# Replacements in a nanobody against a type 1 fimbrial protein

The binder covers two neighbouring strands of the target, the loop that joins them and a little of the adjacent loop surface. This patch offers exposed backbone groups for hydrogen bonding beside a run of hydrophobic side chains. The target is a type 1 fimbrial protein from Enterobacteriaceae, and the binder is a nanobody (VHH).

Target sequence: MEMKHLNSLLGIALIGSASLANASVTEVNAGTINFNGKVVSPPCVVAQSDNSKNVTLNDVAKNQFYGSGASIASVGQVGSQPAEFTIHLEQCDTSQAQDVTFKFKGETDTSNSEVLKNIAASDAATGVGVALFENDGTTPVKINESTTTPLIIPVGAATGEQTFKADYIATESTVSIGDVLATATFDVTFN

Starting binder: QVQLQESGGGLVQPGGSLRLSCAASGFTFSSAIMNWVRQAPGEGREWVSSINGQGTQKYYADSVKGRFTIARDNVKNTLYLLMDSLKSDDTAVYYCARKEDDKDDYANAKYSWGQGTQVTVSS

The two are predicted to dock like this:
């Protein structure tokens, strides 16, 4: 509580004993304090179908990450197995346009902090993570950072939706076969 | 010259479905924001839905949300409207439209229009 700047050292101190000699008390209506604020709702809500989405990536061959005859993987090489997923906004305020950005949050790869870590429990592939991409299929969505291309919900629209892509990505120079699992949560910001 | 030709309209019972198509030419279709706009008899034009050039951002008016789906095929230069759970209030001429301005108000935007296709929902 920052409103207690004197911390009960207030005038109770006996140094102020002269002020305690005043037996007269005058009470006046000294003023009014107005506390103003607002409880708001977001301009749209996220569709209930997006509360828990499962996105299946097609299997990828290990050699997708290696050049012909190469003994090491090309770090940053994608799996060429993109899977689309869509986030839906509903119940939008139709009286104003809304500028919407997304932030995907999750555990990131130790070698590439912009992509999701492979968190498969056993038999996990190593040297790969899961990368996300914006609407053009080539602009990266950096994990734990806001998207750079906004979804502009126009005046009159009650819903809007944004499709993203997910794909494998090599994060190290050695890629092993195995399972891939990644998890993210997401935030929606209205600007 | 911008050319937009709609097809797929017709007579359908309430609760039925239709798929509208719009063949586009005369512009770079894959970079254009495309729209469906409808006009009921004796009424003004009503914006229905929009889709961005890549097909990754879609928007719907409240009157059609959950029932209509906008889509595009940039290889065939074709815009679609998949209409489900049709109601009598959906009876209108449906226009394929290219947005000509960069304003965020699609109801009052400037459009290049197709000829329209009639959709009639009656029992």
């Amino acid at each position: 509580m920052e409103m207690k700047h004197l911390n009960s050292l207030l005038g109770i101190a006996l140094i102020g004993s002269a002020s305690l000699a005043n037996a007269s008390v005058t009470e006046v209506n000294a003023g009014t304090i107005n506390f103003n604020g607002k409880v708001v709702s977001p301009p749209c809500v996220v569709a209930q179908s997006d509360n828990s989405k499962n996105v299946t990536l097609n299997d990828v061959a290990k050699n997708q990450f290696y050049g012909s005859g190469a003994s090491i993987a090309s770090v940053g090489q994608v799996g060429s197995q993109p899977a689309e997923f869509t986030i839906h906004l509903e119940q939008c305020d139709t009286s104003q346009a809304q500028d919407v950005t997304f932030k995907f949050k999750g555990e990131t790869d130790t070698s590439n902090s912009e992509v999701l870590k492979n968190i498969a429990a056993s038999d996990a592939a190593t040297g790969v993570g899961v990368a996300l991409f914006e609407n053009d299929g080539t602009t990266p969505v950096k994990i734990n950072e806001s998207t750079t291309t906004p979804l502009i919900i126009p005046v009159g629209a009650a819903t809007g939706e944004q499709t993203f892509k997910a794909d494998y990505i090599a994060t190290e120079s050695t890629v092993s076969i195995g399972d891939v699992l990644a998890t993210a949560t997401f935030d929606v910001t209205f600007n | 010259q911008v050319q937009l030709q709609e097809s797929g309209g017709g007579l359908v019972q309430p609760g039925g479905s239709l798929r509208l198509s719009c063949a586009a030419s005369g512009f770079t279709f894959s970079s254009a924001i495309m729209n469906w706009v409808r006009q009921a008899p004796g009424e003004g034009r009503e914006w229905v839905s929009s889709i961005n050039g890549q097909g990754t951002q879609k928007y719907y008016a409240d009157s059609v949300k959950g029932r209509f789906t906008i889509a595009r095929d940039n290889v065939k230069n074709t815009l679609y409207l998949l209409m489900d759970s049709l109601k009598s209030d959906d009876t209108a001429v449906y226009y394929c439209a290219r947005k000509e301005d960069d304003k965020d108000d699609y109801a009052n935007a400037k459009y290049s229009w197709g000829q329209g296709t009639q959709v009639t929902v009656s029992s």

All structures and binding outcomes here are computed predictions, and none comes from an assay. Residues are numbered sequentially along each chain, not by an antibody scheme.

In the starting design, binder residues T56, K58 and Y60 pair their backbone with the target strand running from A158 to T163. Between them, the CDR2 side chains Q57 and Y59 reach across to target P150 through P154. CDR3 lies against target I152, P154 and V155, while framework residues W47, D62 and K65 cover target G156 through T159. Each mutant is made from the current lead and compared with it, beginning with this design.

## Q57→L

This CDR2 replacement is strongly disfavored by the calculation. Binder Q57 rests against target L151 and Q162, and hydrogen-bonds to Q162 and the backbone of P150. Leucine offers hydrophobic surface but cannot make those bonds, which may be why the mutant has no reliably predicted binding mode.

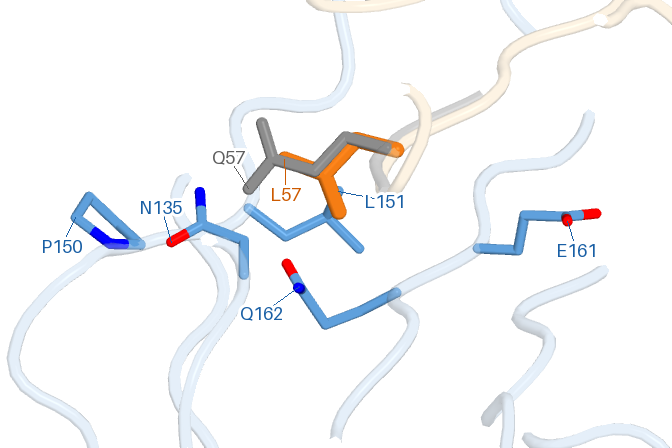
Q57→L overlaid on the earlier pose, with the old side chain gray, the new one orange, and target residues including P150, L151 and Q162 blue. In every panel, a dashed line is a polar contact in that particular model; the text counts only contacts that most of the models share.

## Y59→P

Proline scores far below the current lead. Binder Y59, in CDR2, lies across target L151, I152, I153, P154 and G160 and hydrogen-bonds to the I152 backbone. The mutant cannot be placed with confidence. Proline removes the broad ring and probably also distorts the binder strand between K58 and Y60, both of which pair with the target.

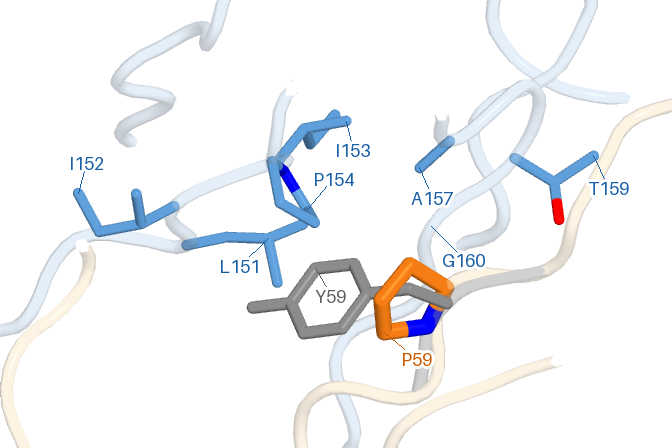
Y59→P superposed on the earlier pose, beside target L151 through P154 and G160.

## Y59→D/D104→G

Together these replacements are predicted to be highly deleterious, and no dependable complex emerges. Aspartate puts a short, charged side chain where the tyrosine covers hydrophobic surface. In CDR3, binder D104 contacts target I152 and pairs its backbone with V155; glycine removes that side chain and may loosen the loop. The two effects cannot be separated here.

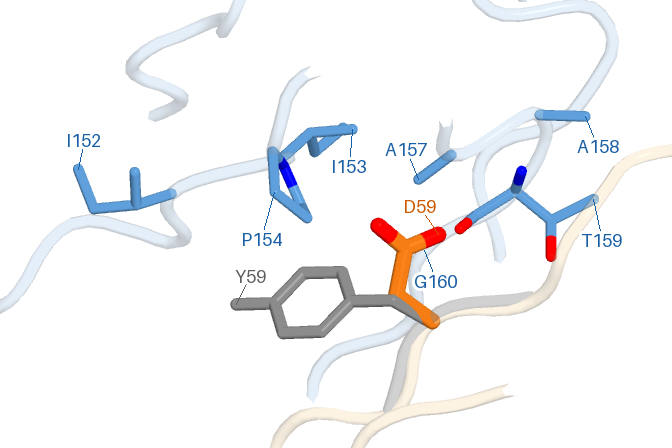
Y59→D laid onto the earlier pose, near target I152, I153, P154 and G160.

## Y59→R

Arginine is computed to be very unfavorable, and the binder's placement becomes uncertain. Although long enough to reach the target surface around I152 and P154, arginine is flexible and charged. Taken with the proline result, this suggests that the site prefers a broad, uncharged ring.

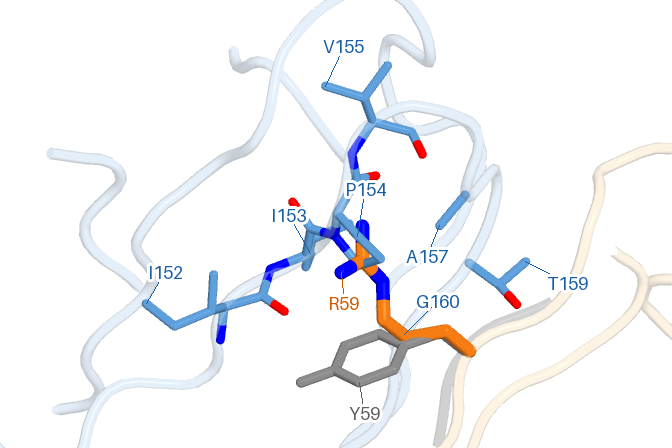
Y59→R overlaid on the earlier pose, with target I152 through V155 and G160.

## Q57→M

The calculation heavily disfavors methionine and yields no trustworthy arrangement of the two proteins. Methionine has roughly the reach of glutamine but lacks the amide that bonds to target P150 and Q162. Matching the length therefore seems insufficient at this position.

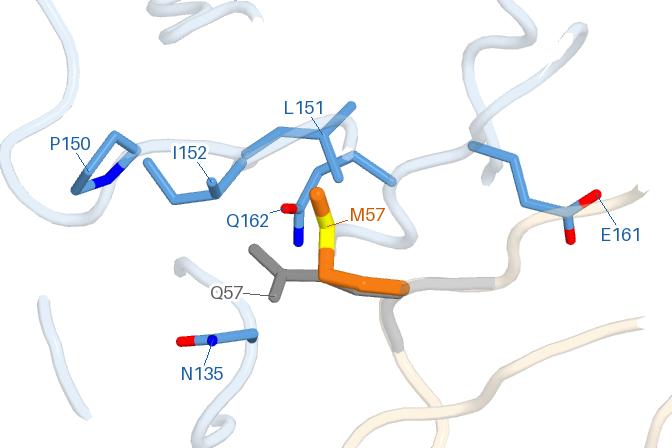
Q57→M superposed on the earlier pose, among target P150, L151 and Q162.

## D104→Y

This mutant scores far below the current lead. Binder D104 sits against target I152, and its backbone bond to V155 could in principle survive a change of side chain. A bulky, rigid ring may not fit while that bond holds, but the predicted complex is too uncertain to show a clash.

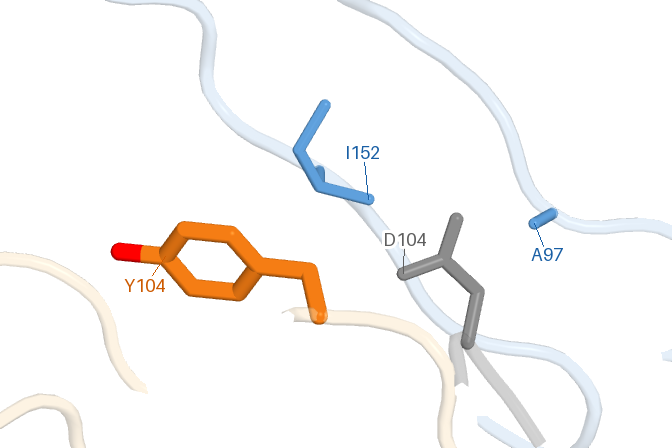
D104→Y laid onto the earlier pose, next to target A97 and I152.

## Q57→R

Arginine is predicted to be strongly deleterious, again without a reliable binding mode. The glutamine amide can both donate and accept hydrogen bonds near target P150 and Q162. The arginine side chain only donates, and its extra length and charge probably suit the space beside target L151 poorly. The starting design remains the current lead.

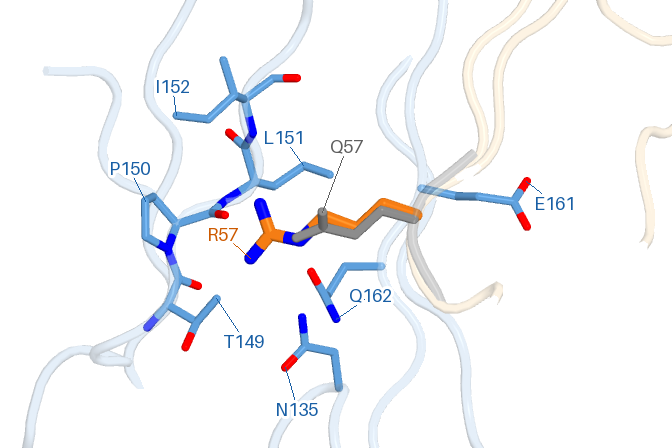
Q57→R overlaid on the earlier pose, with target T149, P150, L151 and Q162.

## T56→G

Glycine is strongly favored by the calculation, and this mutant becomes the current lead. Binder T56, in CDR2, presses against target N135 and pairs its backbone with T163. Glycine keeps the pairing and gives up the N135 contact. The backbone of binder Q54 now hydrogen-bonds to N135, and binder D104 gains contact with target A97. Removing the branched side chain plausibly lets the CDR2 turn settle closer to the target.

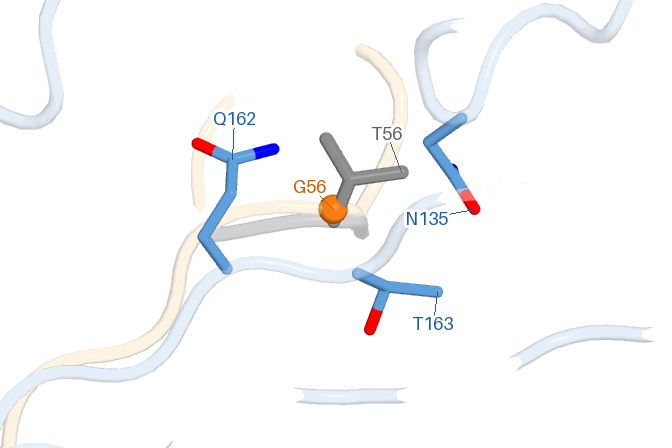
T56→G beside target N135, Q162 and T163.

## G55→K

Lysine in the CDR2 turn scores below the current lead. Binder G55 only grazes target N135, whereas K55 reaches T149 and makes a backbone hydrogen bond to Q162. Binder G53 also gains a backbone bond to N135, but Q57 loses its packing against target Q162. The added contacts apparently do not repay the disturbance to Q57 or the loss of glycine's flexibility.

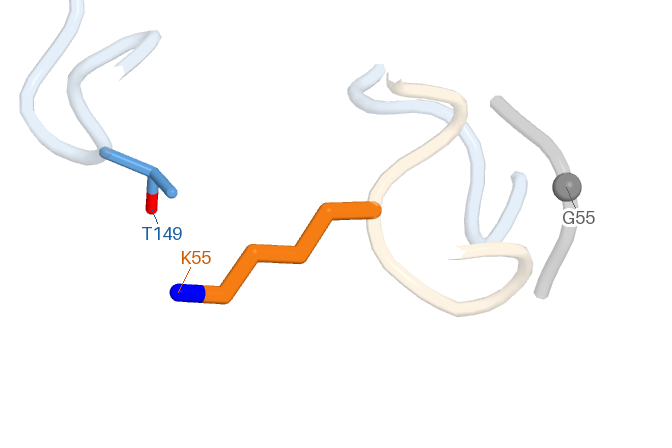
G55→K near target T149, with the old binder laid onto the new pose.

## G56→L

This replacement is computed to be unfavorable. Leucine retains the backbone pairing with target T163 and adds packing against N135, D136 and T163, yet the bond from the binder Q54 backbone to N135 disappears. That bond is also absent with threonine, suggesting that bulk at position 56 holds the turn away from N135.

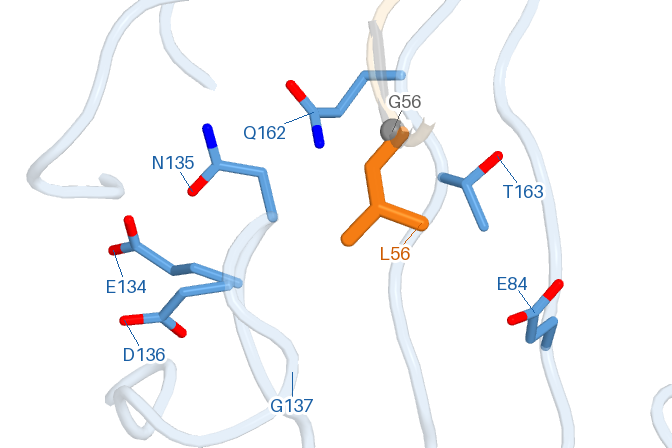
G56→L among target residues including N135, D136, Q162 and T163.

## Q54→N

The shorter amide is predicted to be beneficial and is carried forward with G56. Binder position 54 makes the same backbone hydrogen bond to target N135 before and after. The visible gain is in CDR3, where binder D104 picks up a contact with target I152 that the starting design also has. A small shift of the whole binder may be responsible, since the local contacts do not explain the result.

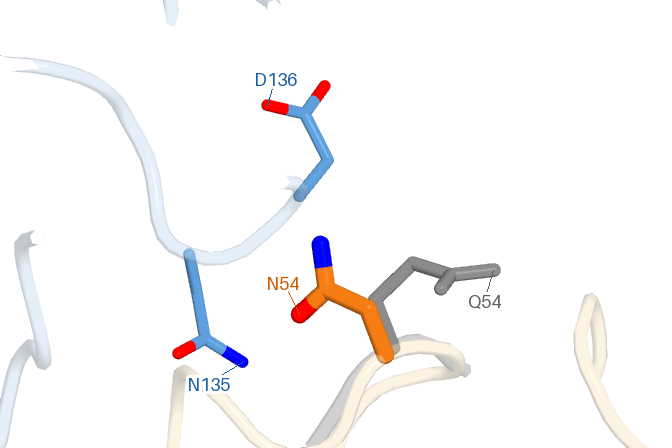
Q54→N next to target N135 and D136.

## N54→D

Aspartate is predicted to be neutral, so the current lead keeps N54. The hydrogen bond to target N135 persists. Because it comes from the binder backbone, a side chain of similar size can apparently take on a negative charge at little cost.

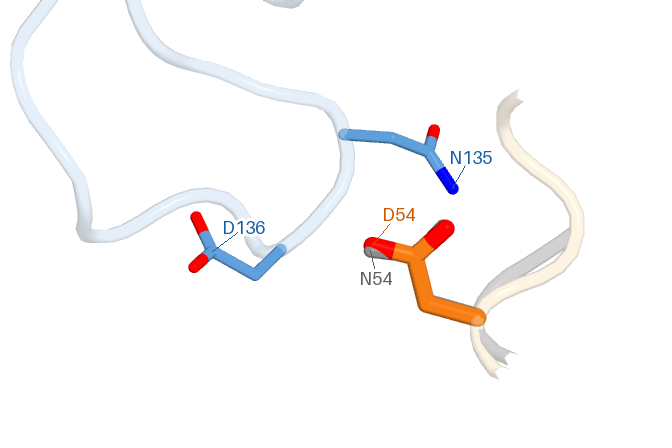
N54→D with target N135 and D136.

## Q57→M in the N54/G56 background

Methionine scores below the current lead here too. This time the complex is well enough defined to inspect: M57 still lies against target L151 and Q162, but the hydrogen bonds to Q162 and the P150 backbone are gone. This supports the inference that glutamine's polar end contributes something that packing cannot replace.

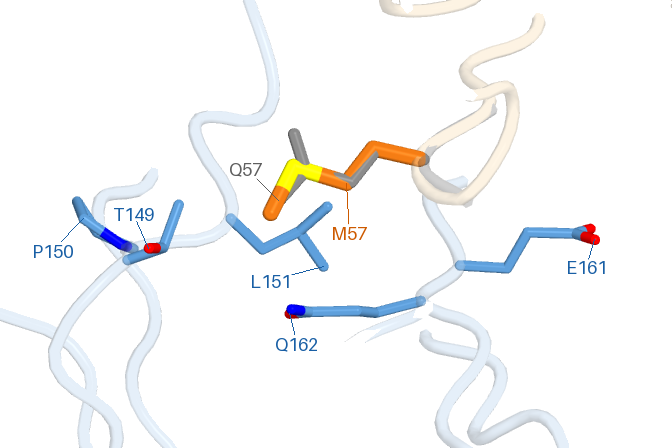
Q57→M beside target P150, L151, E161 and Q162.

## K103→N/D104→L

The calculation favors this CDR3 pair, and both replacements enter the current lead. Binder position 103 has no persistent target contact as either lysine or asparagine. L104 keeps the contacts of aspartate, touching target A97 and I152 and pairing its backbone with V155.

Leucine is a plausible match for these nonpolar neighbours, as it avoids partly burying a charge and is smaller than the disfavored tyrosine. Neither replacement is tested alone, however, so the gain belongs to the pair.

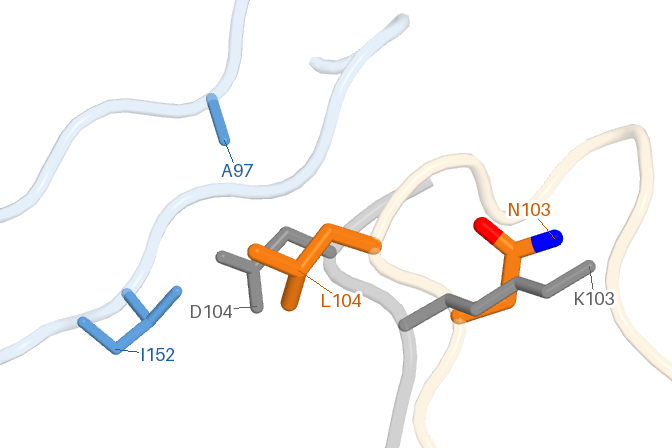
K103→N/D104→L with target A97 and I152.

## G55→E/Y106→F

This mutant is predicted to be deleterious. Binder E55, like glycine, only brushes target N135, and F106 in CDR3 rests on target P154 as tyrosine does. The contacts do not explain the drop. A preference for glycine in the turn would agree with G55→K, but loss of the tyrosine hydroxyl could also contribute.

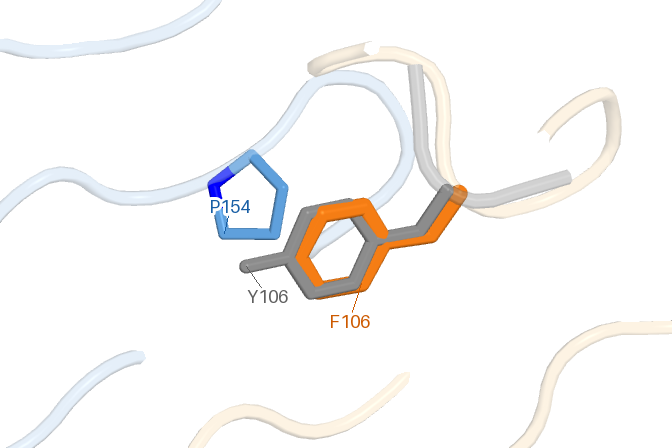
Y106→F against target P154.

## G56→A/Y59→F

The pair scores about level with the current lead and is not carried forward. Binder A56 keeps the backbone bond to target T163 and adds a contact with N135. F59 covers target L151 through P154 and G160 just as tyrosine does, but loses the bond to the I152 backbone. The ring thus seems to matter more than its hydroxyl, and a methyl group seems tolerable at 56, although opposing effects could be cancelling.

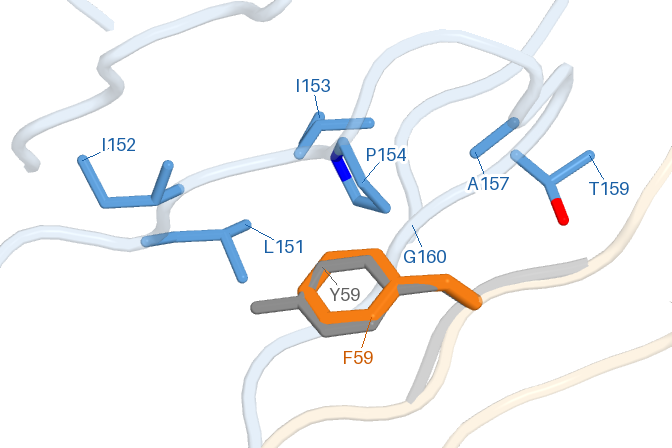
Y59→F among target residues including L151 through P154 and G160.

## Q57→N

Asparagine is disfavored by the calculation. It preserves the hydrogen bonds to target P150 and Q162 and the packing against L151 and Q162, so no lost contact accounts for the outcome. With one methylene fewer, it may reach the same partners with poorer geometry.

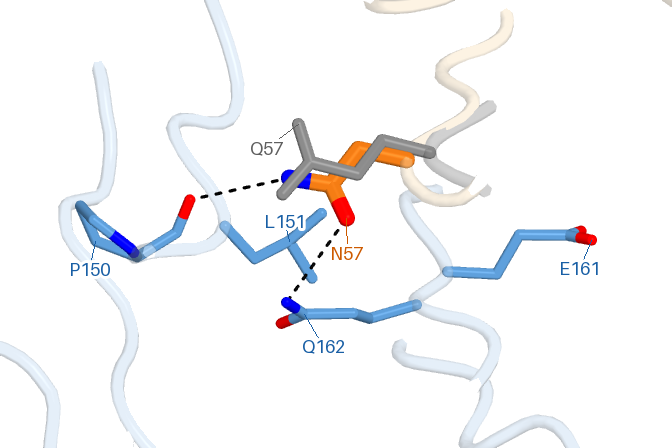
Q57→N near target P150, L151, E161 and Q162.

## N103→S

Serine is computed to make little difference, and N103 stays. Neither side chain makes a lasting contact with the target, which fits a CDR3 position that is indifferent to the choice between these small polar residues.

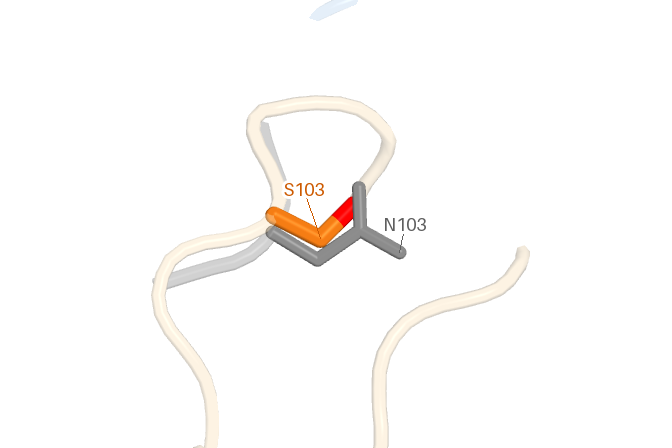
N103→S, with no target residue close enough to be drawn.

## The resulting design: Q54→N/T56→G/K103→N/D104→L

The best design of the series carries these four replacements. It scores far above the starting design, and its interface is predicted with confidence.

Final binder: QVQLQESGGGLVQPGGSLRLSCAASGFTFSSAIMNWVRQAPGEGREWVSSINGNGGQKYYADSVKGRFTIARDNVKNTLYLLMDSLKSDDTAVYYCARKEDDNLDYANAKYSWGQGTQVTVSS

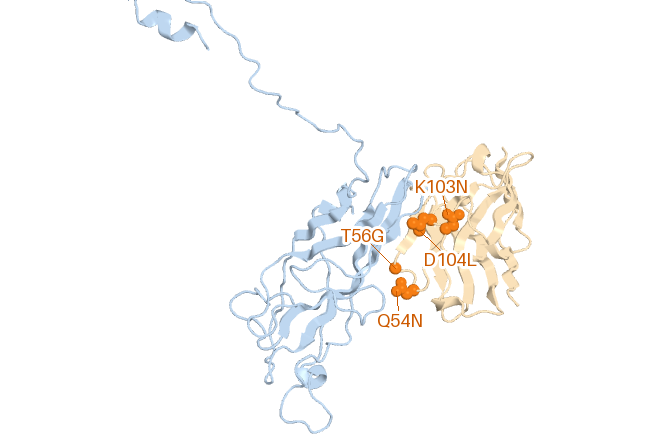
The whole final complex, with the target pale blue, the binder pale orange and the side chains that differ from the start as orange spheres.

## What this target wants from a binder

The predictions favor a binder that pairs its backbone with the target strand from A158 to T163, through positions 56, 58 and 60, and reaches across it with two side chains. At binder position 57 they favor glutamine, whose amide bonds to target P150 and Q162; hydrophobic, positively charged and shorter alternatives all score lower. At 59 they favor an aromatic ring over target L151 through P154, either tyrosine or, judging from one double mutant, phenylalanine. Proline and arginine are strongly disfavored there, as is aspartate in combination with D104→G.

Near target N135, the calculation prefers a compact CDR2 turn: asparagine or aspartate at 54, glycine at 55, and glycine or possibly alanine at 56. Threonine or leucine at 56 and lysine at 55 are best avoided, even though they touch more of the target than glycine does.

In CDR3, the favored design sets L104, introduced together with N103, against target A97 and I152 while keeping the backbone bond to V155. Tyrosine is strongly disfavored at 104, whereas 103 accepts asparagine or serine. Binder W47, D62, K65, D105 and Y106 complete the modelled interface, but no mutant isolates their contributions.